The target is the ribosome hibernation promoting factor from Verrucomicrobiota, possibly a single domain of it.

Target sequence: MNGQINITGINLELTEALKNYVNEKAAKLFEHNDRIIRANFDLEYIPTKAPEQSFVAKSTIEIAGPNIVLSVTSADLYKSIDELMDKLIRQIRRAHRLEKEKRNHPQDIDIGDDIPKTK

Starting antibody Fv, numbered sequentially along each chain: VH: EVHLVESGGALVKPGGSLKLSCAASGFTFSRYQMSWVRQTPDKRLEWVATINHDGNRKYYPDSVKGQFTISRDNAKNTLYLQMSSLKSEDTAMYYCSILGNDDDGYWGQGTSVTVSS VL: DVLMTQTPLSLPVSLGDQASISCKSSQSLLGLNGNTYLEWYLQKPGQSPKLLVYKVSNRASGVPDRFSGSGSGTDFTLKISRVEAEDLGTYYCFQGLYIPLAFGGGTKLEIK

Structure prediction before any mutation:
Amino acid sequence: MNGQINITGINLELTEALKNYVNEKAAKLFEHNDRIIRANFDLEYIPTKAPEQSFVAKSTIEIAGPNIVLSVTSADLYKSIDELMDKLIRQIRRAHRLEKEKRNHPQDIDIGDDIPKTK
Amino acid sequence: EVHLVESGGALVKPGGSLKLSCAASGFTFSRYQMSWVRQTPDKRLEWVATINHDGNRKYYPDSVKGQFTISRDNAKNTLYLQMSSLKSEDTAMYYCSILGNDDDGYWGQGTSVTVSS
Amino acid sequence: DVLMTQTPLSLPVSLGDQASISCKSSQSLLGLNGNTYLEWYLQKPGQSPKLLVYKVSNRASGVPDRFSGSGSGTDFTLKISRVEAEDLGTYYCFQGLYIPLAFGGGTKLEIK
């Protein structure tokens, strides 16, 4: 397998069930945008935080253009992953639409607040 | 007003067992992750256990893993530390604590454990 | 494991002096959500530790503004602008991000 989907964890064991869940959700991102090169996911449990702040799911989506970097924090790891994926799909679709609109009307578009610049 | 009150500390012989308790009040106990921290005679602080809000995740350093067991009873607002196979290096003041939760950092007064022949 | 190194181990001062305590971690305490999980505690003689500062620079409720925390990544500083008698005790830094959780070795602040 090439490195199209990478998963890492902090204070978490990456079980096969968890890896499969992330891989299945992430595969849908590639269906929505063929410019994605790699999807990196970092999952974190913070043992000292109250439940609603204890699970972080972060992504770095390497795409032709600026990378997309998002994170979600919640009381449940799977909830953080689900919300992250929903936000990623919206950002990936928004980035695709804005690239199309920039080619048509390049001076009229600025939405960079939700699409992080790479490096 | 937040109160954490530890009890159960004692003098025990090496190889002995002891169970510490921490009575909590003044906050919604079942929403907080709880920790035990010990202070050895040289005044060093050592984290020894953390348990999440509903008790289904427990964490220990390698130094006490398999020797200590943290647990909680949310119906009684009580945190526990079961210690077994005690050694002289386990001699310390044991604190019940909320660690690392921003402005909610609270500690009890501690309970003393001495392991000596 | 994250190693937390405090300096100095003992800090004698005169009342009214500025005091500065260093804490260094063996790896970054920056979490994935952008917060840095470094705290400072004060243990006064005969008492349990009490929170002074969380997330590097946020003073806990009731902590006087003469206390300030700063730093980033692996290097952190607690500063007391004008030491008062009630500030005596042992100061500990703490990292709350990586298991095993860890405290620094402590800095005893005492009057000359």

All structures and binding effects described here are computed predictions, not laboratory measurements.

Light-chain Y98F is predicted to leave binding about the same. In CDR-L3, Y98 rests against target strand residue I10, and phenylalanine keeps that contact. The tyrosine hydroxyl therefore seems to add little beside this nonpolar side chain. The starting design remains the running best.

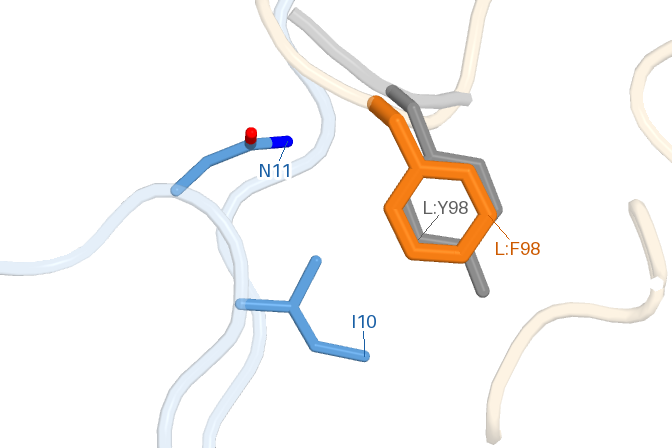
Light-chain Y98F is shown near target I10 and N11, with the old side chain gray, the new one orange and the target's residues blue. Here and below, any dashes link polar atoms that lie close in one sampled model; the description keeps to bonds found in a majority of the models.

The light-chain Y37Q variant is predicted to perform better than the running best. The CDR-L1 tyrosine lies against target loop residues I46 and K49, whereas glutamine gives up that packing for a hydrogen bond to K49. The backbone of heavy-chain G100 also gains a hydrogen bond to K49, and light-chain K55 no longer holds its positive charge close to that lysine. A flexible amide and less charge repulsion plausibly suit K49 better than the original arrangement. Y37Q is carried forward.

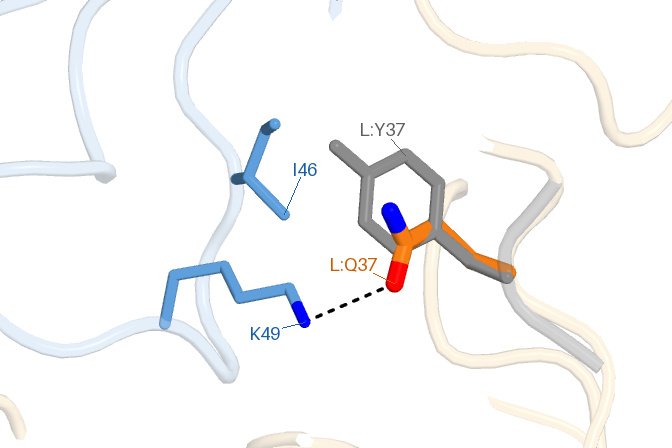
Light-chain Y37Q is shown with target I46 and K49.

For heavy-chain N52E, the predicted verdict is much weaker binding. N52 in CDR-H2 only grazes target Y45, while the longer glutamate presses against Y45 and F55. Light-chain N33 gains contact with target I46, but heavy-chain Q33 loses its packing with target P47, heavy-chain R57 leaves Y45, and the bond from G100 to K49 disappears. Placing a negative charge against aromatic rings probably costs favorable interactions with water and displaces useful neighbors. N52 stays.

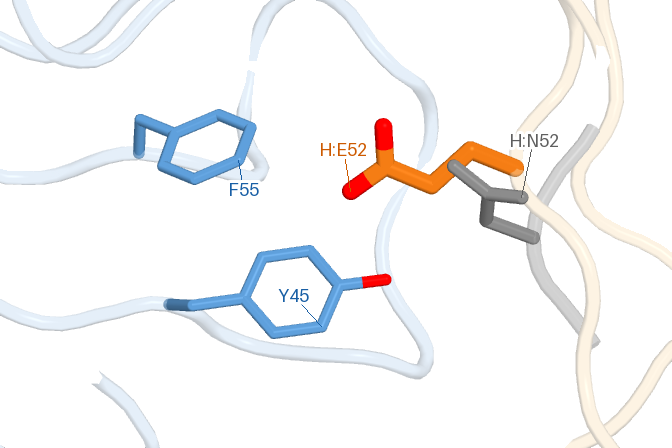
Heavy-chain N52E is shown with target Y45 and F55.

The modelled verdict on heavy-chain D102G is sharply reduced binding. D102 in CDR-H3 forms a salt bridge with target K49, and glycine, having no side chain, hardly reaches the lysine. No other contact changes, so the lost charge pair is the likeliest cause, although glycine may also loosen the loop. The aspartate is kept.

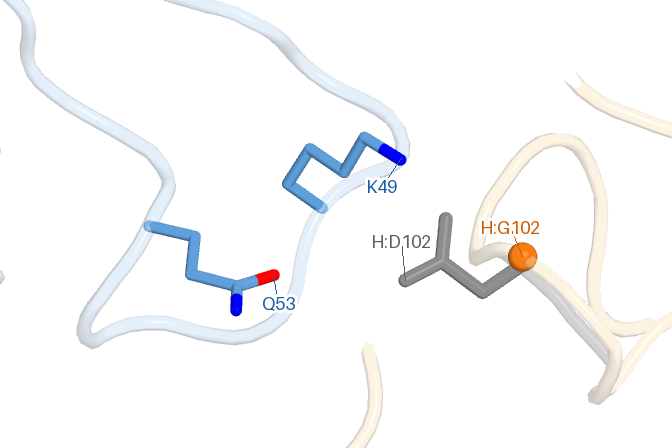
Heavy-chain D102G is shown with target K49 and Q53.

Heavy-chain L99A is expected to make the antibody bind worse. This CDR-H3 leucine only skims target T48, and alanine has similarly faint contact with P47 and T48. The surroundings change more. Heavy-chain G100 trades its bond to target K49 for one to the T48 backbone, and light-chain F94 meets T48. Heavy-chain Q33 and R57 lose their packing with target K49 and Y45, respectively, and light-chain K55 is again near K49. The leucine may support the shape of the binding site despite making little contact itself, and it is retained.

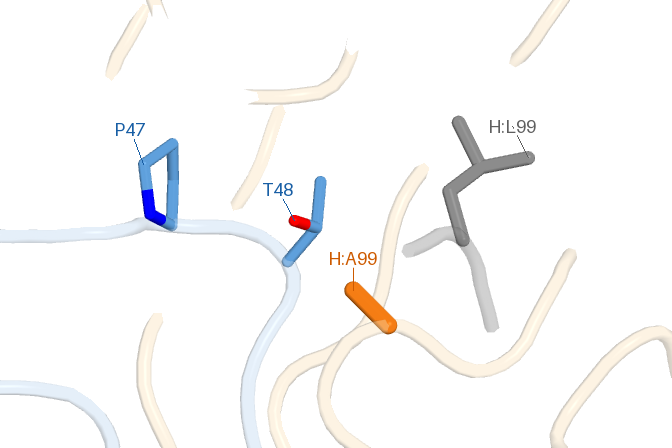
Heavy-chain L99A is shown with target P47 and T48, with the old binder laid onto the new pose.

Against the target, the light-chain N33D variant is predicted to fall short of the running best. N33 in CDR-L1 sits at the fringe of target E44, I46, V56 and T73. Aspartate leans on I46 and forms a salt bridge with K49, while the heavy-chain N101 backbone and light-chain F94 gain contacts with target T48. However, heavy-chain Q33 and G100 lose contacts with K49, heavy-chain R57 loses target Y45, and light-chain K55 moves close to K49. The new salt bridge apparently cannot pay for this rearrangement, perhaps because heavy-chain D102 already pairs with the lysine. The substitution is dropped.

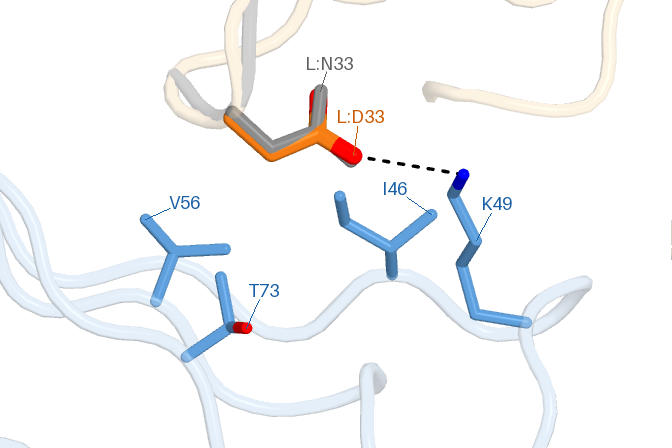
Light-chain N33D is shown with target I46, K49, V56 and T73.

With heavy-chain N101D, computed binding worsens. N101 in CDR-H3 hydrogen bonds to the backbone of target A50, whereas aspartate makes only glancing contact with T48 and K49. Target K49 also loses its hydrogen bonds with heavy-chain G100 and light-chain Q37 and its packing with heavy-chain Q33. Aspartate matches asparagine in size but cannot donate a side-chain hydrogen bond, and its charge may unsettle the arrangement around the lysine. N101 stays.

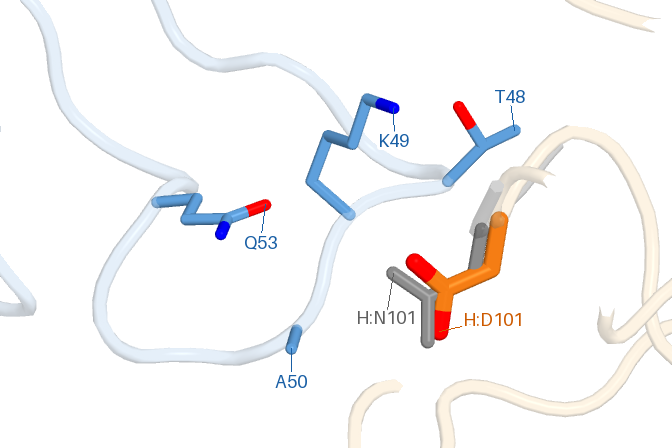
Heavy-chain N101D is shown with target T48, K49, A50 and Q53.

The predicted verdict on heavy-chain N101Q is greatly reduced binding. Glutamine keeps the amide that asparagine uses to reach the target A50 backbone, but carries it one carbon farther out. The antibody cannot be placed reliably on the target, so no new contacts can be read. Length may matter here as well as chemistry, though that inference is tentative. The running best is unchanged.

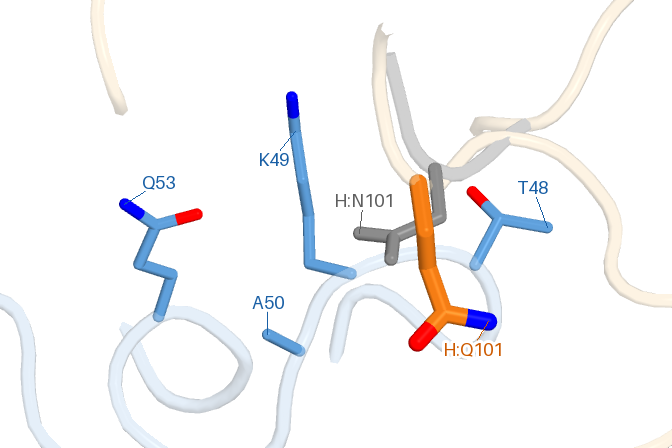
Heavy-chain N101Q is shown with target T48, K49, A50 and Q53.

Light-chain L101F is predicted to make the antibody bind far worse. The CDR-L3 leucine lightly brushes target P47 and T48, and phenylalanine sits firmly against both. Heavy-chain Y59 gains contact with P47, while heavy-chain R57 loses target F55. These changes do not readily explain so large a drop, although the rigid ring may crowd the target loop. The leucine is kept.

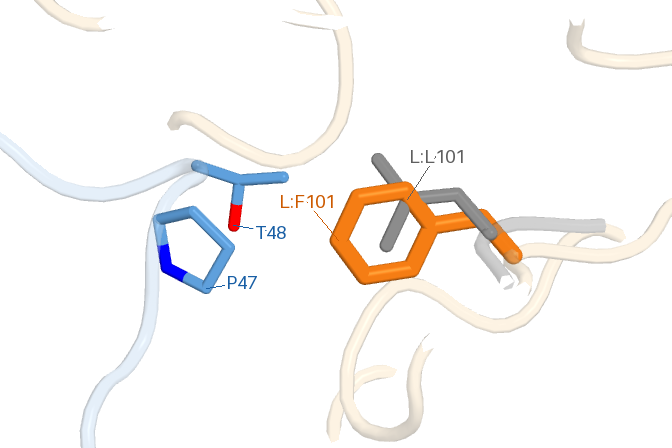
Light-chain L101F is shown with target P47 and T48.

The light-chain G96F variant performs far worse than the running best in the prediction. G96 in CDR-L3 hydrogen bonds through its backbone to target T48. With phenylalanine there, the modelled complex is too uncertain to interpret. Glycine probably permits a close approach or a backbone shape that a bulky residue cannot, and it remains in place.

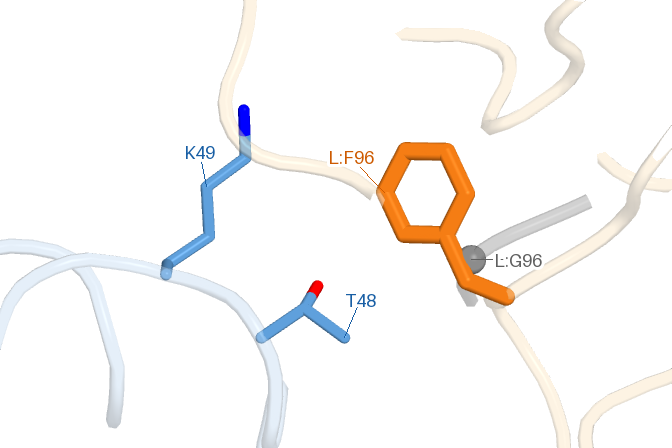
Light-chain G96F is shown with target T48 and K49.

For heavy-chain N101Y, modelled binding is much worse. Tyrosine replaces the asparagine's bond to the target A50 backbone with one to the K49 backbone and spreads across T48, K49 and A50. Light-chain N33 gains contact with target I46. Yet K49 loses its contacts with heavy-chain Q33 and G100 and light-chain Q37, and light-chain K55 draws near it again. Taken together, the aspartate, glutamine and tyrosine variants suggest that this position needs a short, neutral amide. N101 is retained.

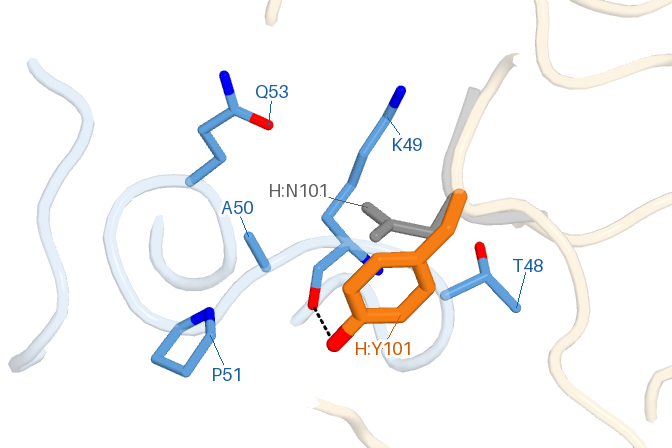
Heavy-chain N101Y is shown with target T48, K49, A50, P51 and Q53.

The computed verdict on light-chain G31S is improved binding. G31 in CDR-L1 makes only marginal contact with target strand residue E44. Serine adds a hydrogen bond to it, and light-chain L97 gains packing against target I46. A small hydroxyl is a natural partner for glutamate and seems to fit without costing any existing contact. G31S joins Y37Q in the running best.

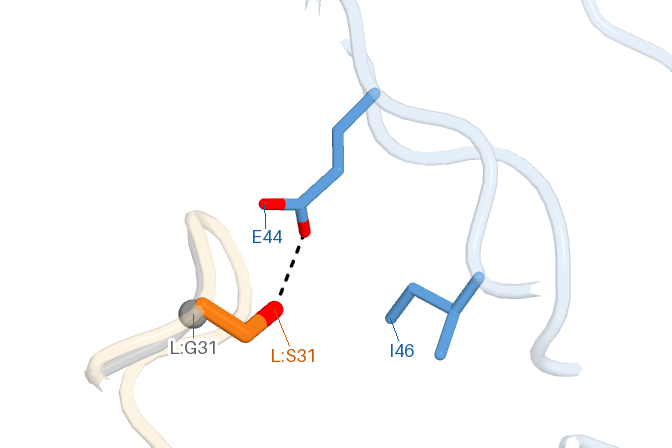
Light-chain G31S is shown with target E44 and I46.

Heavy-chain Q33S is expected to make the antibody bind better. In the running best, this CDR-H1 glutamine lies against target T48 and K49 and hydrogen bonds to their backbone. Serine keeps contact with T48 but bonds to the P47 backbone instead, and heavy-chain T50 now meets P47. The shorter side chain may let this part of the target loop settle closer. Backbone bonds from heavy-chain G100 to K49 and from light-chain G96 to T48 are lost, so neither appears indispensable. Q33S is carried forward.

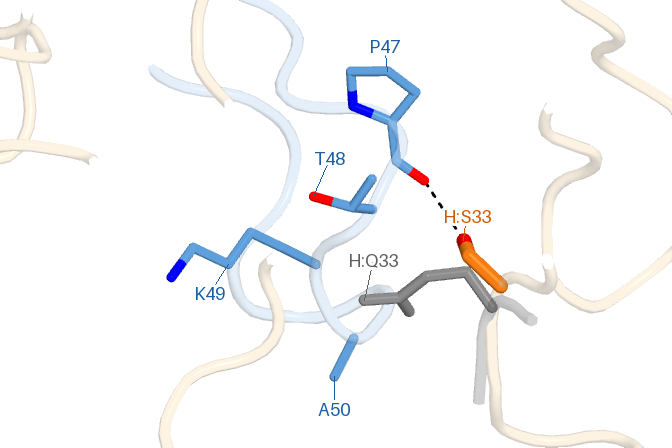
Heavy-chain Q33S is shown with target P47, T48, K49 and A50.

The light-chain L32G variant is predicted to outperform the running best. L32 in CDR-L1 lies across target D42, L43, E44, V56 and K58, with a backbone hydrogen bond to E44. Glycine gives up the packing, keeps that bond and adds a backbone bond to target S71, while light-chain L97 loses contact with E44. Much of the leucine's surroundings is charged, so it may be a poor match, and removing it probably lets the backbone approach the target's strands. L32G enters the running best.

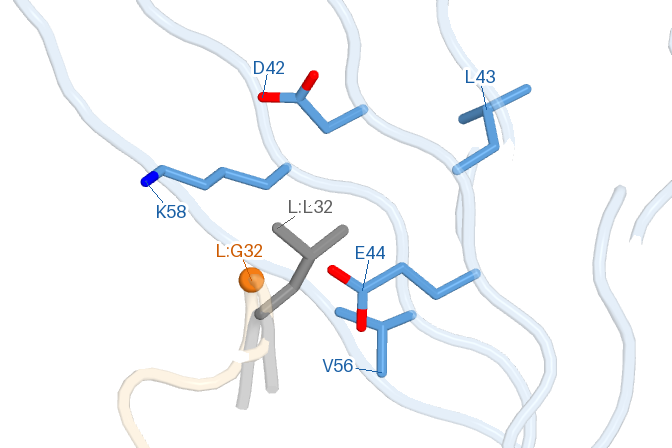
Light-chain L32G is shown with target D42, L43, E44, V56 and K58.

With heavy-chain R31H, predicted binding holds about steady. In the starting design, this CDR-H1 arginine forms a salt bridge with target E52, but in the running best it only skirts target A50 and P51. Histidine does the same, suggesting that the position now contributes little. R31 stays.

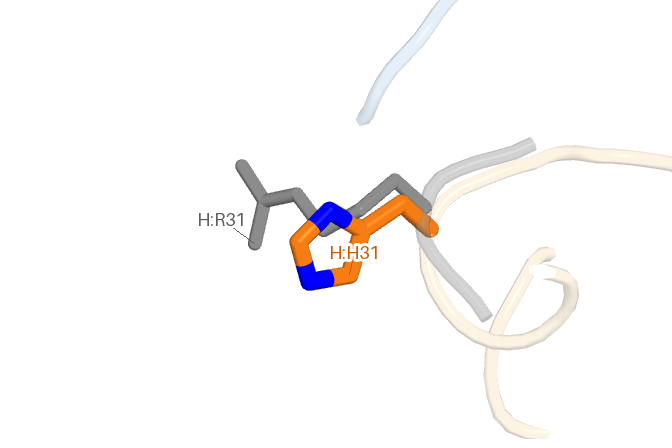
Heavy-chain R31H is shown with no target residue close enough to be drawn.

The predicted verdict on light-chain Y98A is essentially unchanged binding. Alanine gives up the ring's packing with target I10 and hardly contacts I10 or N11, while light-chain L97 loses target I46. Since phenylalanine is also tolerated, neither the hydroxyl nor the ring seems important here. The substitution is not adopted.

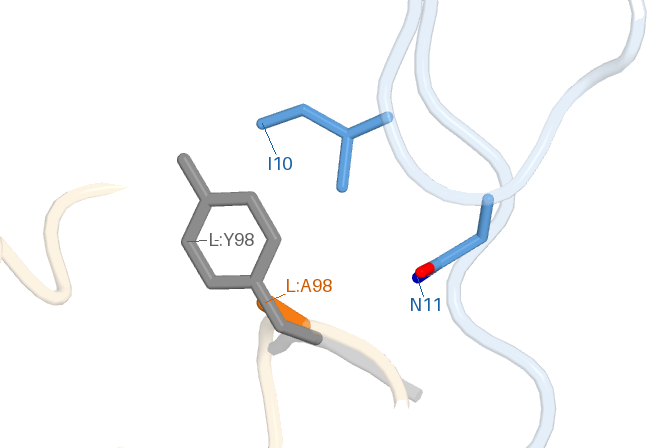
Light-chain Y98A is shown with target I10 and N11.

The best design overall combines light-chain G31S, L32G and Y37Q with heavy-chain Q33S. It is predicted to bind far better than the starting antibody, and its interface is modelled with confidence.

Final sequence: VH: EVHLVESGGALVKPGGSLKLSCAASGFTFSRYSMSWVRQTPDKRLEWVATINHDGNRKYYPDSVKGQFTISRDNAKNTLYLQMSSLKSEDTAMYYCSILGNDDDGYWGQGTSVTVSS VL: DVLMTQTPLSLPVSLGDQASISCKSSQSLLSGNGNTQLEWYLQKPGQSPKLLVYKVSNRASGVPDRFSGSGSGTDFTLKISRVEAEDLGTYYCFQGLYIPLAFGGGTKLEIK

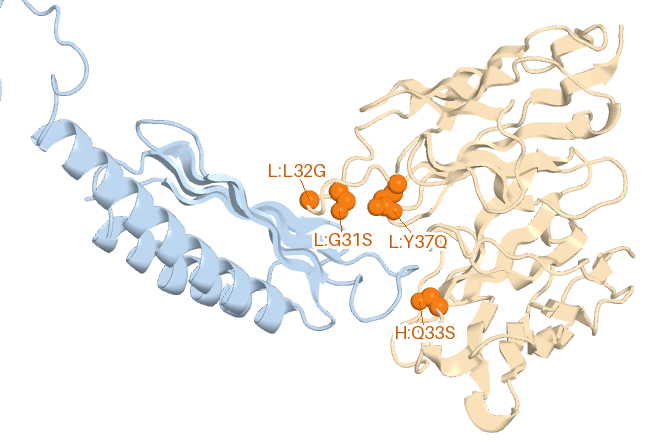
The whole final complex is shown with the target pale blue, the binder pale orange and the side chains that differ from the start as orange spheres.

The predictions favor a binder that cradles the target loop from I46 to P51. Target K49 is best served by an aspartate at heavy-chain 102, a glutamine at light-chain 37 and an asparagine at heavy-chain 101, which in the final design rests against the lysine itself. Target P47 and T48 suit a small serine at heavy-chain 33, with the leucines at heavy-chain 99 and light-chain 101 and the glycine at light-chain 96 left in place. Along the target's strands, serine at light-chain 31 and glycine at light-chain 32 supply hydrogen bonds to E44 and S71. Heavy-chain R57 and Y59 cover target Y45, and the CDR-L3 backbone holds target N11, though these contacts are not tested directly. Heavy-chain 31 and light-chain 98 appear tolerant.

The predictions disfavor new aromatic bulk against target residues P47 to A50, glutamate beside target Y45 and F55, additional acidic residues around K49, and removal of the existing salt bridge to that lysine. On this target, they reward small or flexible polar residues placed for hydrogen bonding over added contact surface.